# Substitutions in a minibinder against a bacterial DUF4252 protein

The target is a DUF4252 domain-containing protein from bacteria.

Target sequence: MTKLIHIVFFFLFATLFGYAQNESLDKLIEKFGSKEGFTTVSLKDPAVMLSEMSDVKDQGALKNALAGVDNLKILSFARGKSKNPGEGLLFIKDVRKFEPGAGFSTIMNMNDKESNIKVMVKKQGEKISDFVMTVAGPQEAVIIWMDGTINLKQISTIGKLLNIKGADKIKDLE

Starting binder: SLSLFVYDKDGNLVGRSPDISDLPSDSPLVLLALKMKAVSEQRDYFKAKGINPDDLTFKFKEV

Backbone model:
């Protein structure tokens, strides 16, 4: 084989690995995201979108907390009014076991009777590049994935402002 | 239910998003994220039509 062929093959592999950043969540969105009781959000530059809105309570604090976030993805299930939870119970079990992929460390794992909250982060050097939070109760679950340059102290501010139990403890984990 | 109304720089109504209604979750985070998503989708729509989305105003209203 020529040296040129090896170089081209290397570049193709590097490109493929770079595109798999949140593949684990994308698989769950594909499996569950369009089903009854599920809500999906995939959003670029959430702080910019927030600043375009009027009449947002605590807009300045929310904007500051999201400032480093390049991409926001949410997959949420709640039973709501449905008699039949359908695949939502399978999703809740999947959330409890969710692993975002290589390079993540669990920095918070809280159990509260029938609920579990996990926070997992991925670092590049001294900076946090990815933040994943999972919340799993008996009838609901949420996965939140943010990527960019993540500030845990600012993220804990969002948790307080949006009444996410346990999220205010994130600032203490740096 | 909430709907996003889009106004041009002269105050004319130029767009409206689908309603946000009957959410299975009461989560303020999910609602906020859906609002941000609606703004993003409207901005992309007008940008594709050759309109600078920075010239637009976005307001949520109960409907």
């Amino acid at each position: 084989m020529t040296k040129l062929i090896h170089i081209v093959f290397f570049f193709l592999f590097a490109t493929l690995f770079g595109y798999a950043q949140n593949e684990s969540l994308d698989k769950l969105i594909e499996k569950f995201g369009s089903k009854e009781g599920f809500t999906t959000v995939s959003l670029k530059d959430p702080a910019v979108m927030l600043s375009e809105m009027s009449d947002v309570k605590d807009q300045g604090a929310l904007k500051n907390a999201l400032a480093g976030v390049d991409n926001l993805k949410i997959l949420s299930f709640a039973r709501g009014k449905s008699k039949n939870p359908g695949e939502g119970l399978l999703f809740i079990k999947d959330v409890r076991k969710f692993e975002p992929g290589a390079g993540f460390s669990t920095i918070m794992n809280m159990n509260d009777k029938e609920s579990n909250i996990k926070v997992m982060v991925k670092k590049q050097g001294e900076k946090i590049s990815d933040f994943v939070m999972t919340v799993a109760g008996p009838q609901e679950a949420v996965i939140i994935w943010m990527d960019g340059t993540i500030n845990l102290k600012q993220i804990s501010t969002i948790g307080k402002l949006l009444n996410i139990k346990g999220a205010d403890k994130i600032k203490d984990l740096e | 239910s909430l709907s996003l109304f889009v106004y041009d720089k002269d105050g004319n109504l130029v767009g409206r998003s689908p309603d946000i209604s009957d959410l299975p979750s009461d989560s303020p985070l999910v609602l906020l994220a859906l609002k941000m998503k609606a703004v993003s989708e409207q901005r992309d729509y007008f940008k594709a039509k050759g309109i600078n989305p920075d010239d637009l105003t976005f307001k949520f209203k109960e409907v």

Every structure and outcome here is a computer prediction, with no laboratory measurement behind it.

## 1. p.Ala33Val

The starting binder is the first template, meaning the best design so far. Its helix residue Ala33 rests against target Val41. Is p.Ala33Val predicted to be a worse binder?

Result: Yes, far worse, and the template stays. No reliable complex emerges. The space against the target's strand probably fits a methyl group but not a branched side chain.

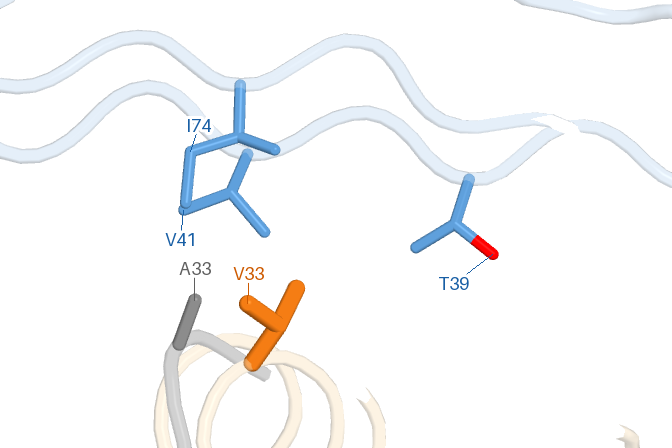
p.Ala33Val near target Thr39, Val41 and Ile74, with the old side chain gray, the new one orange and target residues blue. Dashes in these pictures mark polar contacts in a single prediction; the discussion ignores those that don't recur across predictions.

## 2. p.Lys37Gln

Binder Lys37, one helical turn along, only grazes target Thr40, Val41 and Leu43. True or false: p.Lys37Gln is predicted to bind less tightly than the template.

Result: False; it is predicted to bind more tightly and becomes the template. Gln37 packs against target Val41 and hydrogen-bonds to the backbone of target Ser42. A neutral amide seems to suit this strand's exposed backbone better than a long, charged lysine.

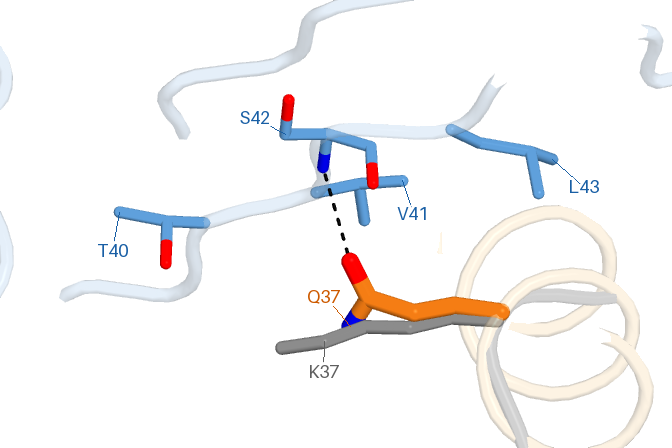
p.Lys37Gln beside target Thr40, Val41, Ser42 and Leu43.

## 3. p.Ser25Leu/p.Leu34Ala/p.Arg43Glu

Binder Ser25 brushes target Ala78 from a loop, Leu34 covers target Thr39 and Val41, and Arg43 lies against target Met49 while forming a salt bridge with target Glu52. What is p.Ser25Leu/p.Leu34Ala/p.Arg43Glu likely to do to binding?

Result: Likely diminish it greatly, so the template stands. The mutant has no dependable pose. Alanine would remove hydrophobic packing, and glutamate would face a like charge, but their effects cannot be separated.

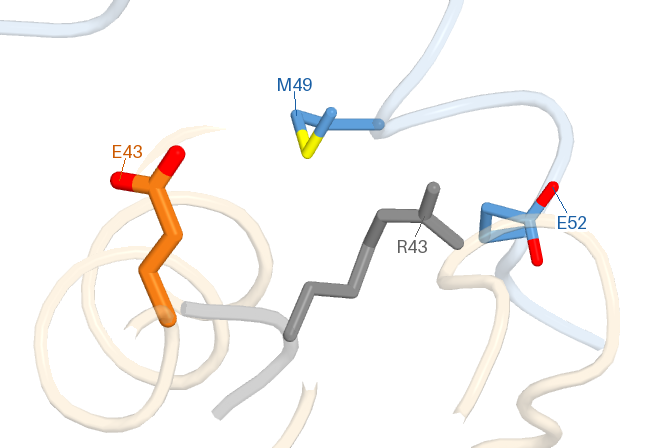
p.Arg43Glu near target Met49 and Glu52, with the mutant laid onto the template's pose.

## 4. p.Asp26Thr/p.Lys35Arg

Binder loop residue Asp26 has no lasting target contact, while Lys35 leans on target Met53. Would p.Asp26Thr/p.Lys35Arg be expected to raise or lower binding?

Result: Neither; predicted binding is about the same, and the template is kept. Thr26 stays clear of the target. Arg35 retains the packing and adds a salt bridge to target Asp55, perhaps worth little because water competes for surface charges.

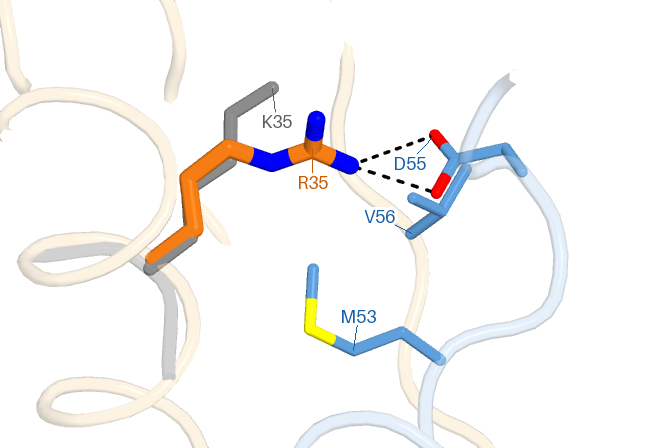
p.Lys35Arg near target Met53, Asp55 and Val56.

## 5. p.Val30Ile/p.Lys35Leu

In the binder's helix, Val30 touches target Thr39 and Lys35 touches target Met53. Is p.Val30Ile/p.Lys35Leu predicted to be a worse binder than the template?

Result: Yes, much worse, and it is set aside. Both substitutions add hydrophobic character, yet no convincing complex forms. There are no new contacts to show which is responsible.

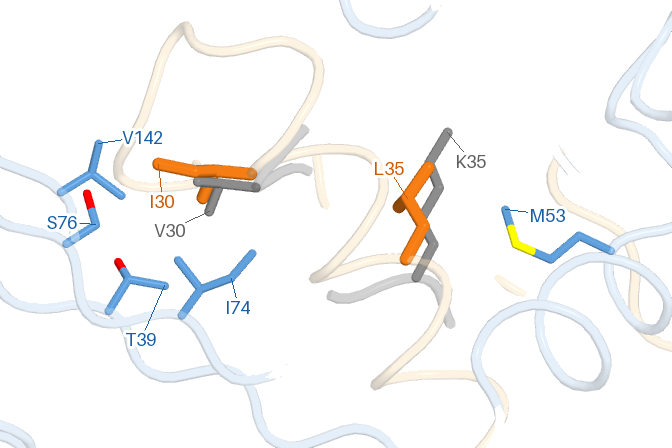
p.Val30Ile/p.Lys35Leu with target Thr39, Met53, Ile74, Ser76 and Val142.

## 6. p.Val30Ile/p.Leu31Ala

Binder Val30 sits on target Thr39, and its neighbor Leu31 has no steady contact. True or false: p.Val30Ile/p.Leu31Ala is predicted to bind less tightly.

Result: False; predicted binding improves, and both substitutions enter the template. Ile30 reaches target Ile74 as well as Thr39, while Ala31 stays off the interface. The extra carbon may fill space over the target's sheet, though alanine could also help the helix. This makes p.Lys35Leu the likelier problem in mutant 5.

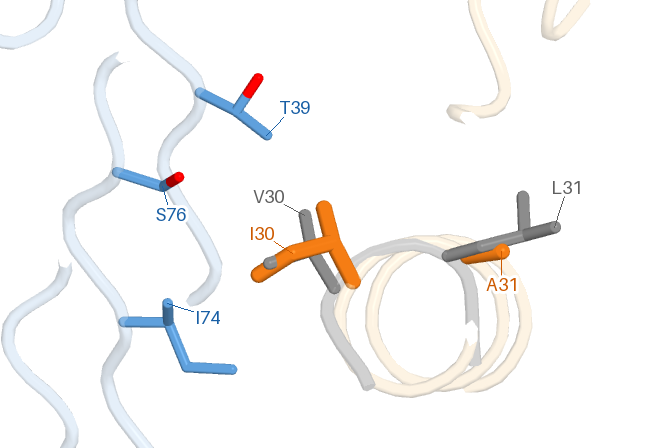
p.Val30Ile/p.Leu31Ala near target Thr39, Ile74 and Ser76.

## 7. p.Pro18Asp/p.Ser21Pro/p.Leu23Asn

Binder Pro18, Ser21 and Leu23 lie in the loop before the helix, none in steady contact with the target. What is p.Pro18Asp/p.Ser21Pro/p.Leu23Asn likely to do to binding?

Result: Likely enhance it, and all three are carried forward. Of the new residues, only Asn23 even skims the target, at Thr39. However, binder Ser27 now hydrogen-bonds to the backbone of target Leu161 and Leu162, and binder Pro24 meets target Gly37. The substitutions may act indirectly, by reshaping the loop.

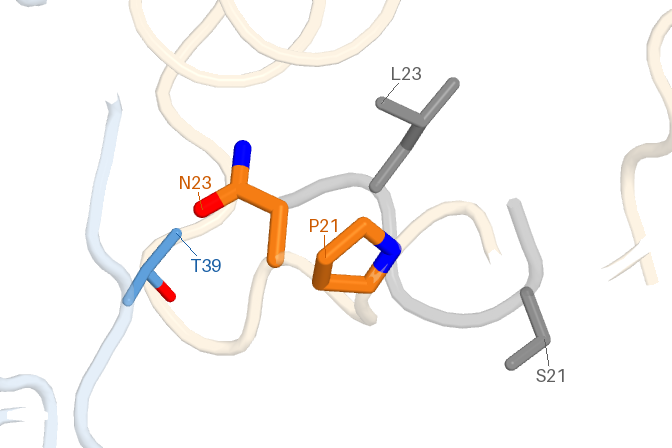
p.Ser21Pro and p.Leu23Asn near target Thr39.

## 8. p.Pro28Ala/p.Leu29Lys/p.Arg43Tyr

At the start of the binder's helix, Pro28 touches target Asn163, and Leu29 packs against target Leu161 and Leu162, with a backbone hydrogen bond to the former. Binder Arg43 pairs with target Glu52. Would p.Pro28Ala/p.Leu29Lys/p.Arg43Tyr be expected to raise or lower binding?

Result: Most likely lower it sharply; the template is unchanged. The binder shifts, Ala28 loses contact, Lys29 hardly reaches the target and Ser27's hydrogen bonds disappear. Tyr43 packs against target Met49 and Glu52 but cannot form a salt bridge. Putting a charge against a leucine patch plausibly contributes.

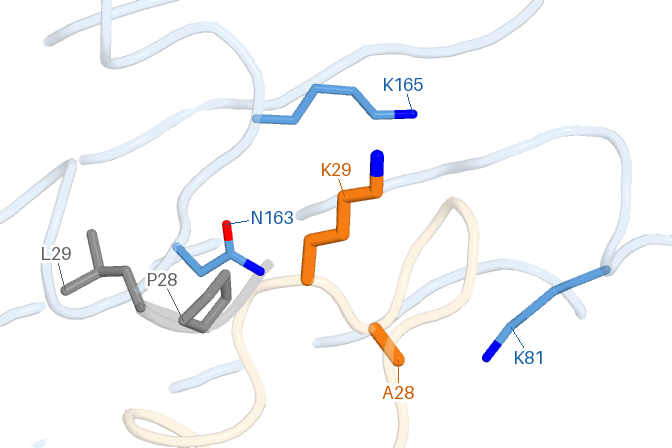
p.Pro28Ala and p.Leu29Lys near target Lys81, Asn163 and Lys165, with the old binder laid onto the new pose.

## 9. p.Pro28Lys/p.Lys49Arg

Binder Pro28 rests on target Asn163, whereas Lys49, far along the helix, has no steady contact. Is p.Pro28Lys/p.Lys49Arg predicted to be a worse binder?

Result: Yes, worse, so the template remains. Unlike proline, Lys28 has a backbone NH, and it gains a backbone hydrogen bond and packing with target Leu161. Arg49 stays away from the target. Both Ser27 hydrogen bonds are lost, which may outweigh the gain, but neither substitution can be singled out.

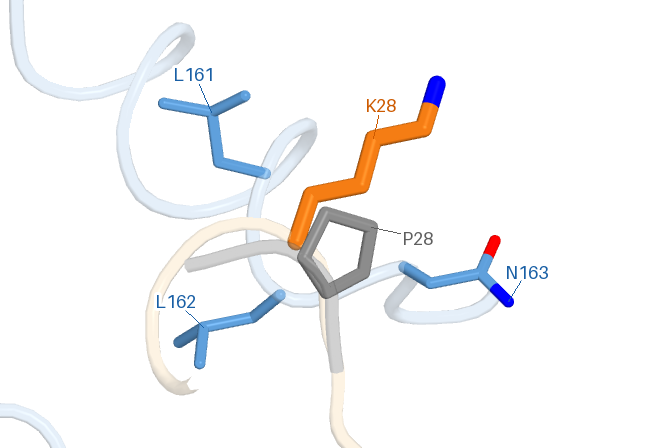
p.Pro28Lys beside target Leu161, Leu162 and Asn163.

## 10. p.Leu29Gln/p.Leu32Ala/p.Met36Glu

Binder Leu29 contacts target Leu161 and Leu162, Leu32 contacts target Val56, and Met36 nestles among target Leu43, Met49, Leu50 and Met53. True or false: p.Leu29Gln/p.Leu32Ala/p.Met36Glu is predicted to bind less tightly.

Result: True, by a wide margin, and it is dropped. No trustworthy pose is found. The helix loses three hydrophobic side chains at once, and burying a glutamate at position 36 would probably be costly.

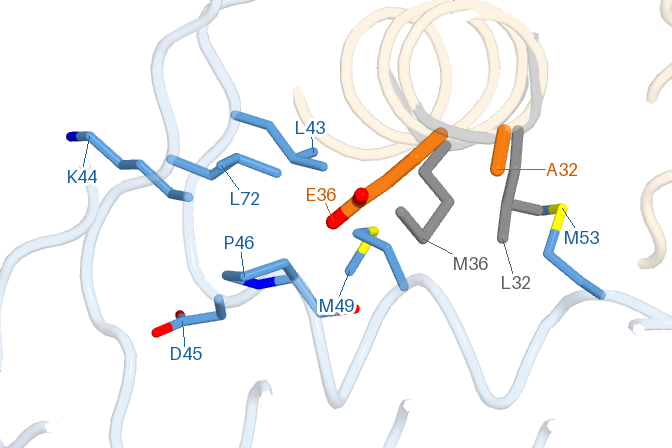
p.Leu32Ala and p.Met36Glu near target Leu43, Pro46, Met49 and Met53, with the mutant laid onto the template's pose.

## 11. p.Ser25Glu/p.Leu34Phe/p.Lys35Arg

Binder Ser25 grazes target Ala78, Leu34 lies over target Thr39 and Val41, and Lys35 meets target Met53. What is p.Ser25Glu/p.Leu34Phe/p.Lys35Arg likely to do to binding?

Result: Likely diminish it markedly; the template holds. Phe34 and Arg35 keep the old partners, and Glu25 has none. Binder Asp26 gains a salt bridge with target Lys81, but Ser27's bond and Leu29's packing with target Leu161 vanish. Since Arg35 was tolerated in mutant 4, the ring or the new acid is the likelier cause.

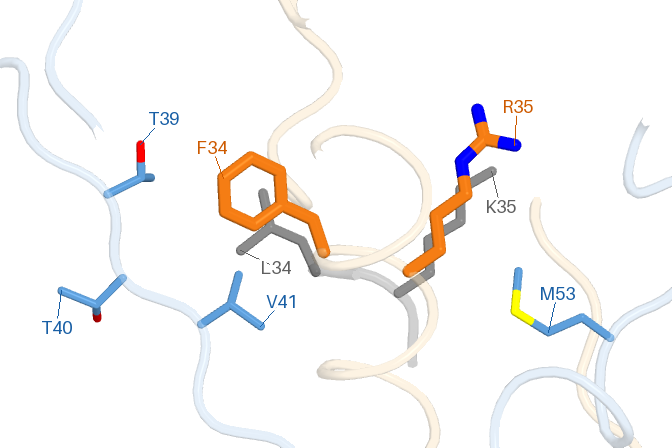
p.Leu34Phe and p.Lys35Arg with target Thr39, Thr40, Val41 and Met53.

## 12. p.Met36Phe

Binder Met36 occupies the hydrophobic pocket lined by target Leu43, Met49, Leu50 and Met53. Would p.Met36Phe be expected to raise or lower binding?

Result: Lower it, most likely by a lot, and the template keeps methionine. The mutant gives no reliable complex. Hydrophobicity alone appears insufficient: the pocket probably accommodates a slim, flexible chain more easily than a rigid ring.

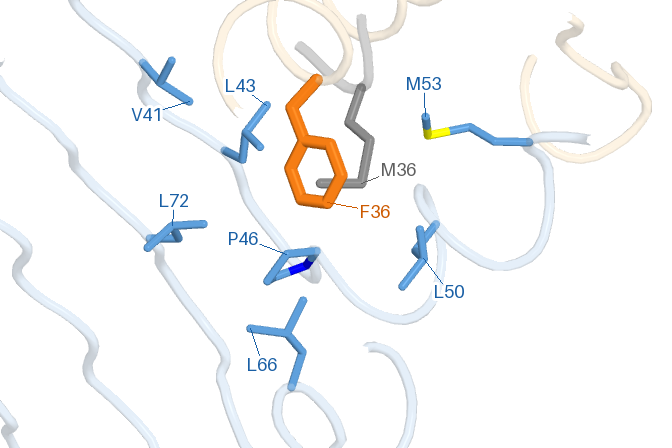
p.Met36Phe among target Leu43, Pro46, Leu50, Met53 and Leu66.

## 13. p.Leu29Ile/p.Gln37Asn/p.Val39Ala

Binder Leu29 engages target Leu161 and Leu162, Gln37 bonds to the backbone of target Ser42, and Val39 touches target Glu52 and Met53. Is p.Leu29Ile/p.Gln37Asn/p.Val39Ala predicted to be a worse binder?

Result: Yes, far worse, and none is kept. Ile29 contacts target Leu162 and Ile164 but lets go of Leu161. Asn37 still packs but lacks the hydrogen bond, perhaps being too short, and Ala39 only brushes target Met49. These modest chemical changes seem to loosen three sites together.

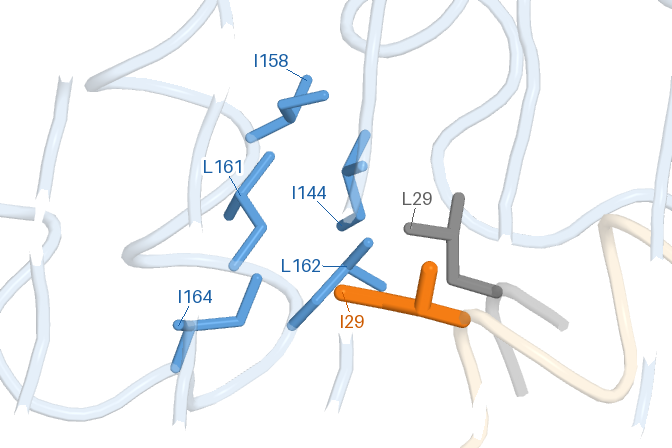
p.Leu29Ile near target Ile144, Ile158, Leu161, Leu162 and Ile164.

## 14. p.Asp22Tyr/p.Leu29Phe

Binder loop residue Asp22 skims target Thr39, and Leu29 sits against target Leu161 and Leu162. True or false: p.Asp22Tyr/p.Leu29Phe is predicted to bind less tightly.

Result: True; predicted binding falls, and the template stays. Tyr22 makes no steady contact, while Phe29 keeps leucine's partners and adds target Ile74, Ile144 and Ile158. Yet binder Ser27 loses its bond to target Leu161, and binder Pro24 leaves target Gly37. Either substitution might unsettle the loop enough to cancel the extra packing.

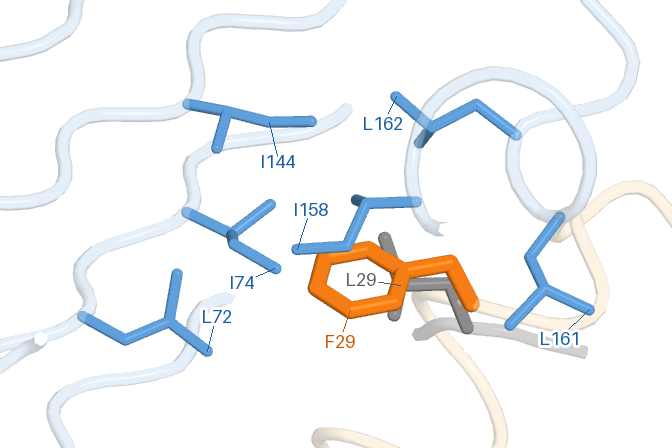
p.Leu29Phe among target Ile74, Ile144, Ile158, Leu161 and Leu162.

## 15. p.Pro28Phe

Binder Pro28 opens the helix next to target Asn163. What is p.Pro28Phe likely to do to binding?

Result: Likely diminish it severely, so it is not adopted. Phe28 packs against target Leu62 and Leu161, but Leu161 loses its packing with binder Leu29 and its hydrogen bond from binder Ser27. The bulky ring seems to displace more useful interactions than it supplies.

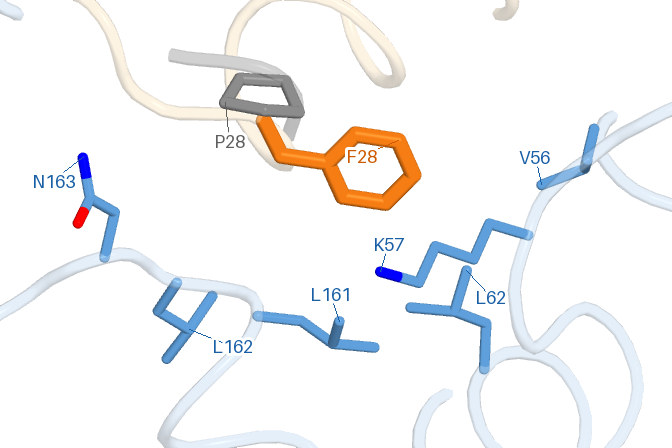
p.Pro28Phe near target Leu62, Leu161, Leu162 and Asn163.

## 16. p.Ile30Leu

Binder Ile30 touches target Thr39, Ile74 and Leu162. Would p.Ile30Leu be expected to raise or lower binding?

Result: Lower it, most likely, and isoleucine stays. Leu30 keeps target Thr39 and Ile74 but trades Leu162 for Ser76, and binder Ser27 loses both hydrogen bonds. The two side chains are the same size, so the position of the branch probably matters for seating this end of the helix.

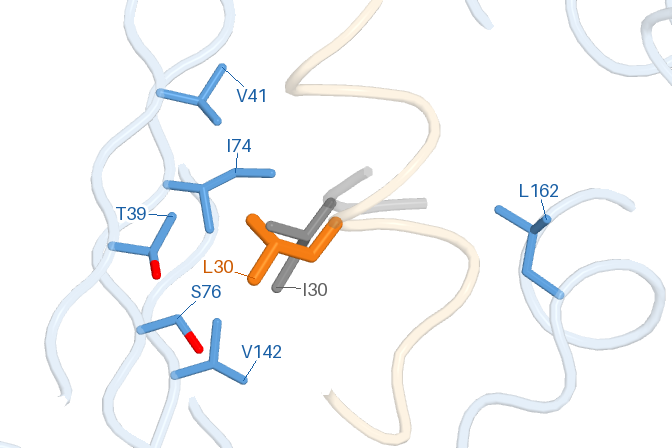
p.Ile30Leu with target Thr39, Ile74, Ser76 and Leu162.

## 17. p.Ile30Phe/p.Leu32Lys

Binder Ile30 spans target Thr39, Ile74 and Leu162, while Leu32 touches target Val56. Is p.Ile30Phe/p.Leu32Lys predicted to be a worse binder?

Result: Yes, much worse, leaving the template in place. Phe30 meets target Ile74 and Ser76. Lys32 lies along target Leu50 and Leu62 and forms a salt bridge with target Asp55. These contacts come in a shifted pose that takes binder Leu34 off target Thr39 and Val41, suggesting that the ring, the charge or both fit the original arrangement poorly.

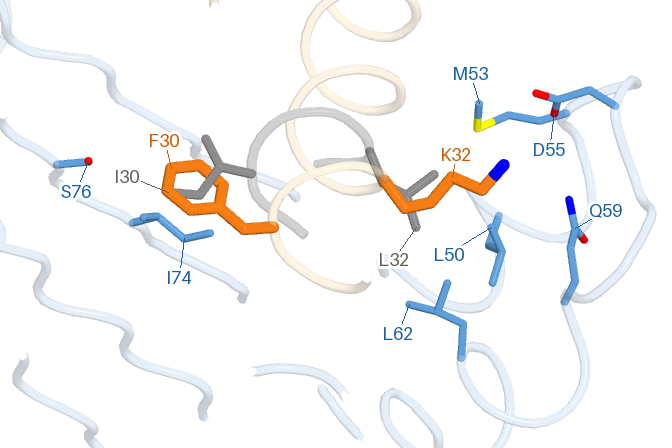
p.Ile30Phe/p.Leu32Lys near target Leu50, Asp55, Leu62, Ile74 and Ser76.

## 18. p.Pro28Lys/p.Val39Ile

Binder Pro28 contacts target Asn163, and Val39 contacts target Glu52 and Met53. True or false: p.Pro28Lys/p.Val39Ile is predicted to bind less tightly.

Result: False; it is predicted to bind more tightly and becomes the template. Lys28 again packs and forms a backbone bond with target Leu161, and this time binder Ser27 keeps its bonds. Ile39 adds target Met49, while binder Met36 trades target Leu43 and Met53 for Pro46 and Leu66. The contrast with mutant 9 suggests that Ile39 helps, that Arg49 hurt, or both.

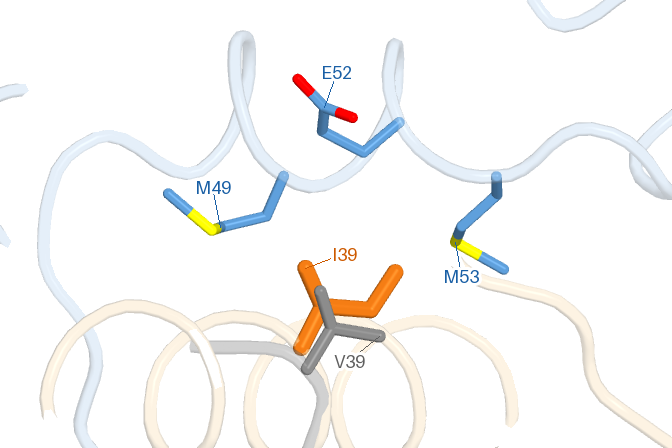
p.Val39Ile against target Met49, Glu52 and Met53.

## 19. p.Leu29Glu/p.Gln37Lys/p.Ile39Val

Binder Leu29 holds target Leu161 and Leu162, Gln37 engages target Val41 and Ser42, and Ile39 covers target Met49, Glu52 and Met53. What is p.Leu29Glu/p.Gln37Lys/p.Ile39Val likely to do to binding?

Result: Likely diminish it greatly, and the template stands. Glu29 stays near both target leucines but loses its backbone bond. Lys37 bonds to the backbone of target Thr40 instead of Ser42, and Val39 retains only target Glu52. A charge on the hydrophobic patch probably compounds the reversal of earlier gains.

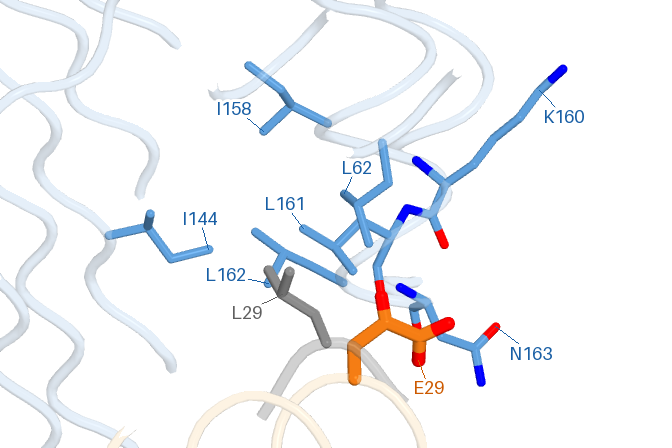
p.Leu29Glu near target Ile158, Leu161, Leu162 and Asn163.

## What the target wants from a binder

The best design is mutant 18, predicted to bind far better than the starting binder and with a confidently modelled interface. It carries p.Pro18Asp/p.Ser21Pro/p.Leu23Asn/p.Pro28Lys/p.Val30Ile/p.Leu31Ala/p.Lys37Gln/p.Val39Ile.

Final binder: SLSLFVYDKDGNLVGRSDDIPDNPSDSKLIALALKMQAISEQRDYFKAKGINPDDLTFKFKEV

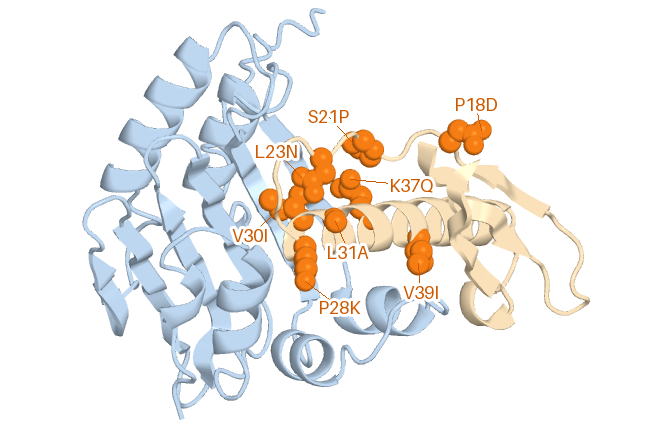
The final complex, with the target pale blue, the binder pale orange and side chains that differ from the start as orange spheres.

The predictions favor a helix with a closely fitted hydrophobic face. On the binder, that means flexible Met36 in the pocket by target Met49 and Leu50, small Ala33 and Leu34 over target Val41, Leu29 against target Leu161 and Leu162, Leu32 on target Val56, and Ile39 along target Met49 and Met53. Isoleucine is preferred to leucine at binder position 30, although it is not among the final model's steady contacts.

Polar groups are favored around that face. Binder Ser27 and the backbones of Lys28 and Leu29 bond to the target backbone at Leu161, and every mutant that loses Ser27's bond there fares worse. Binder Gln37 reaches the backbone of target Ser42, Arg43 pairs with target Glu52, and Lys35 rests on target Met53.

The predictions disfavor valine at binder position 33 and phenylalanine at 28 or 36, each tested alone. Charges at 29, 32 or 36 and rings at 29, 30 or 34 also look unfavorable, though these appear only in combined mutants. Extra packing or a new salt bridge brings no predicted benefit when it comes with the helix unseated.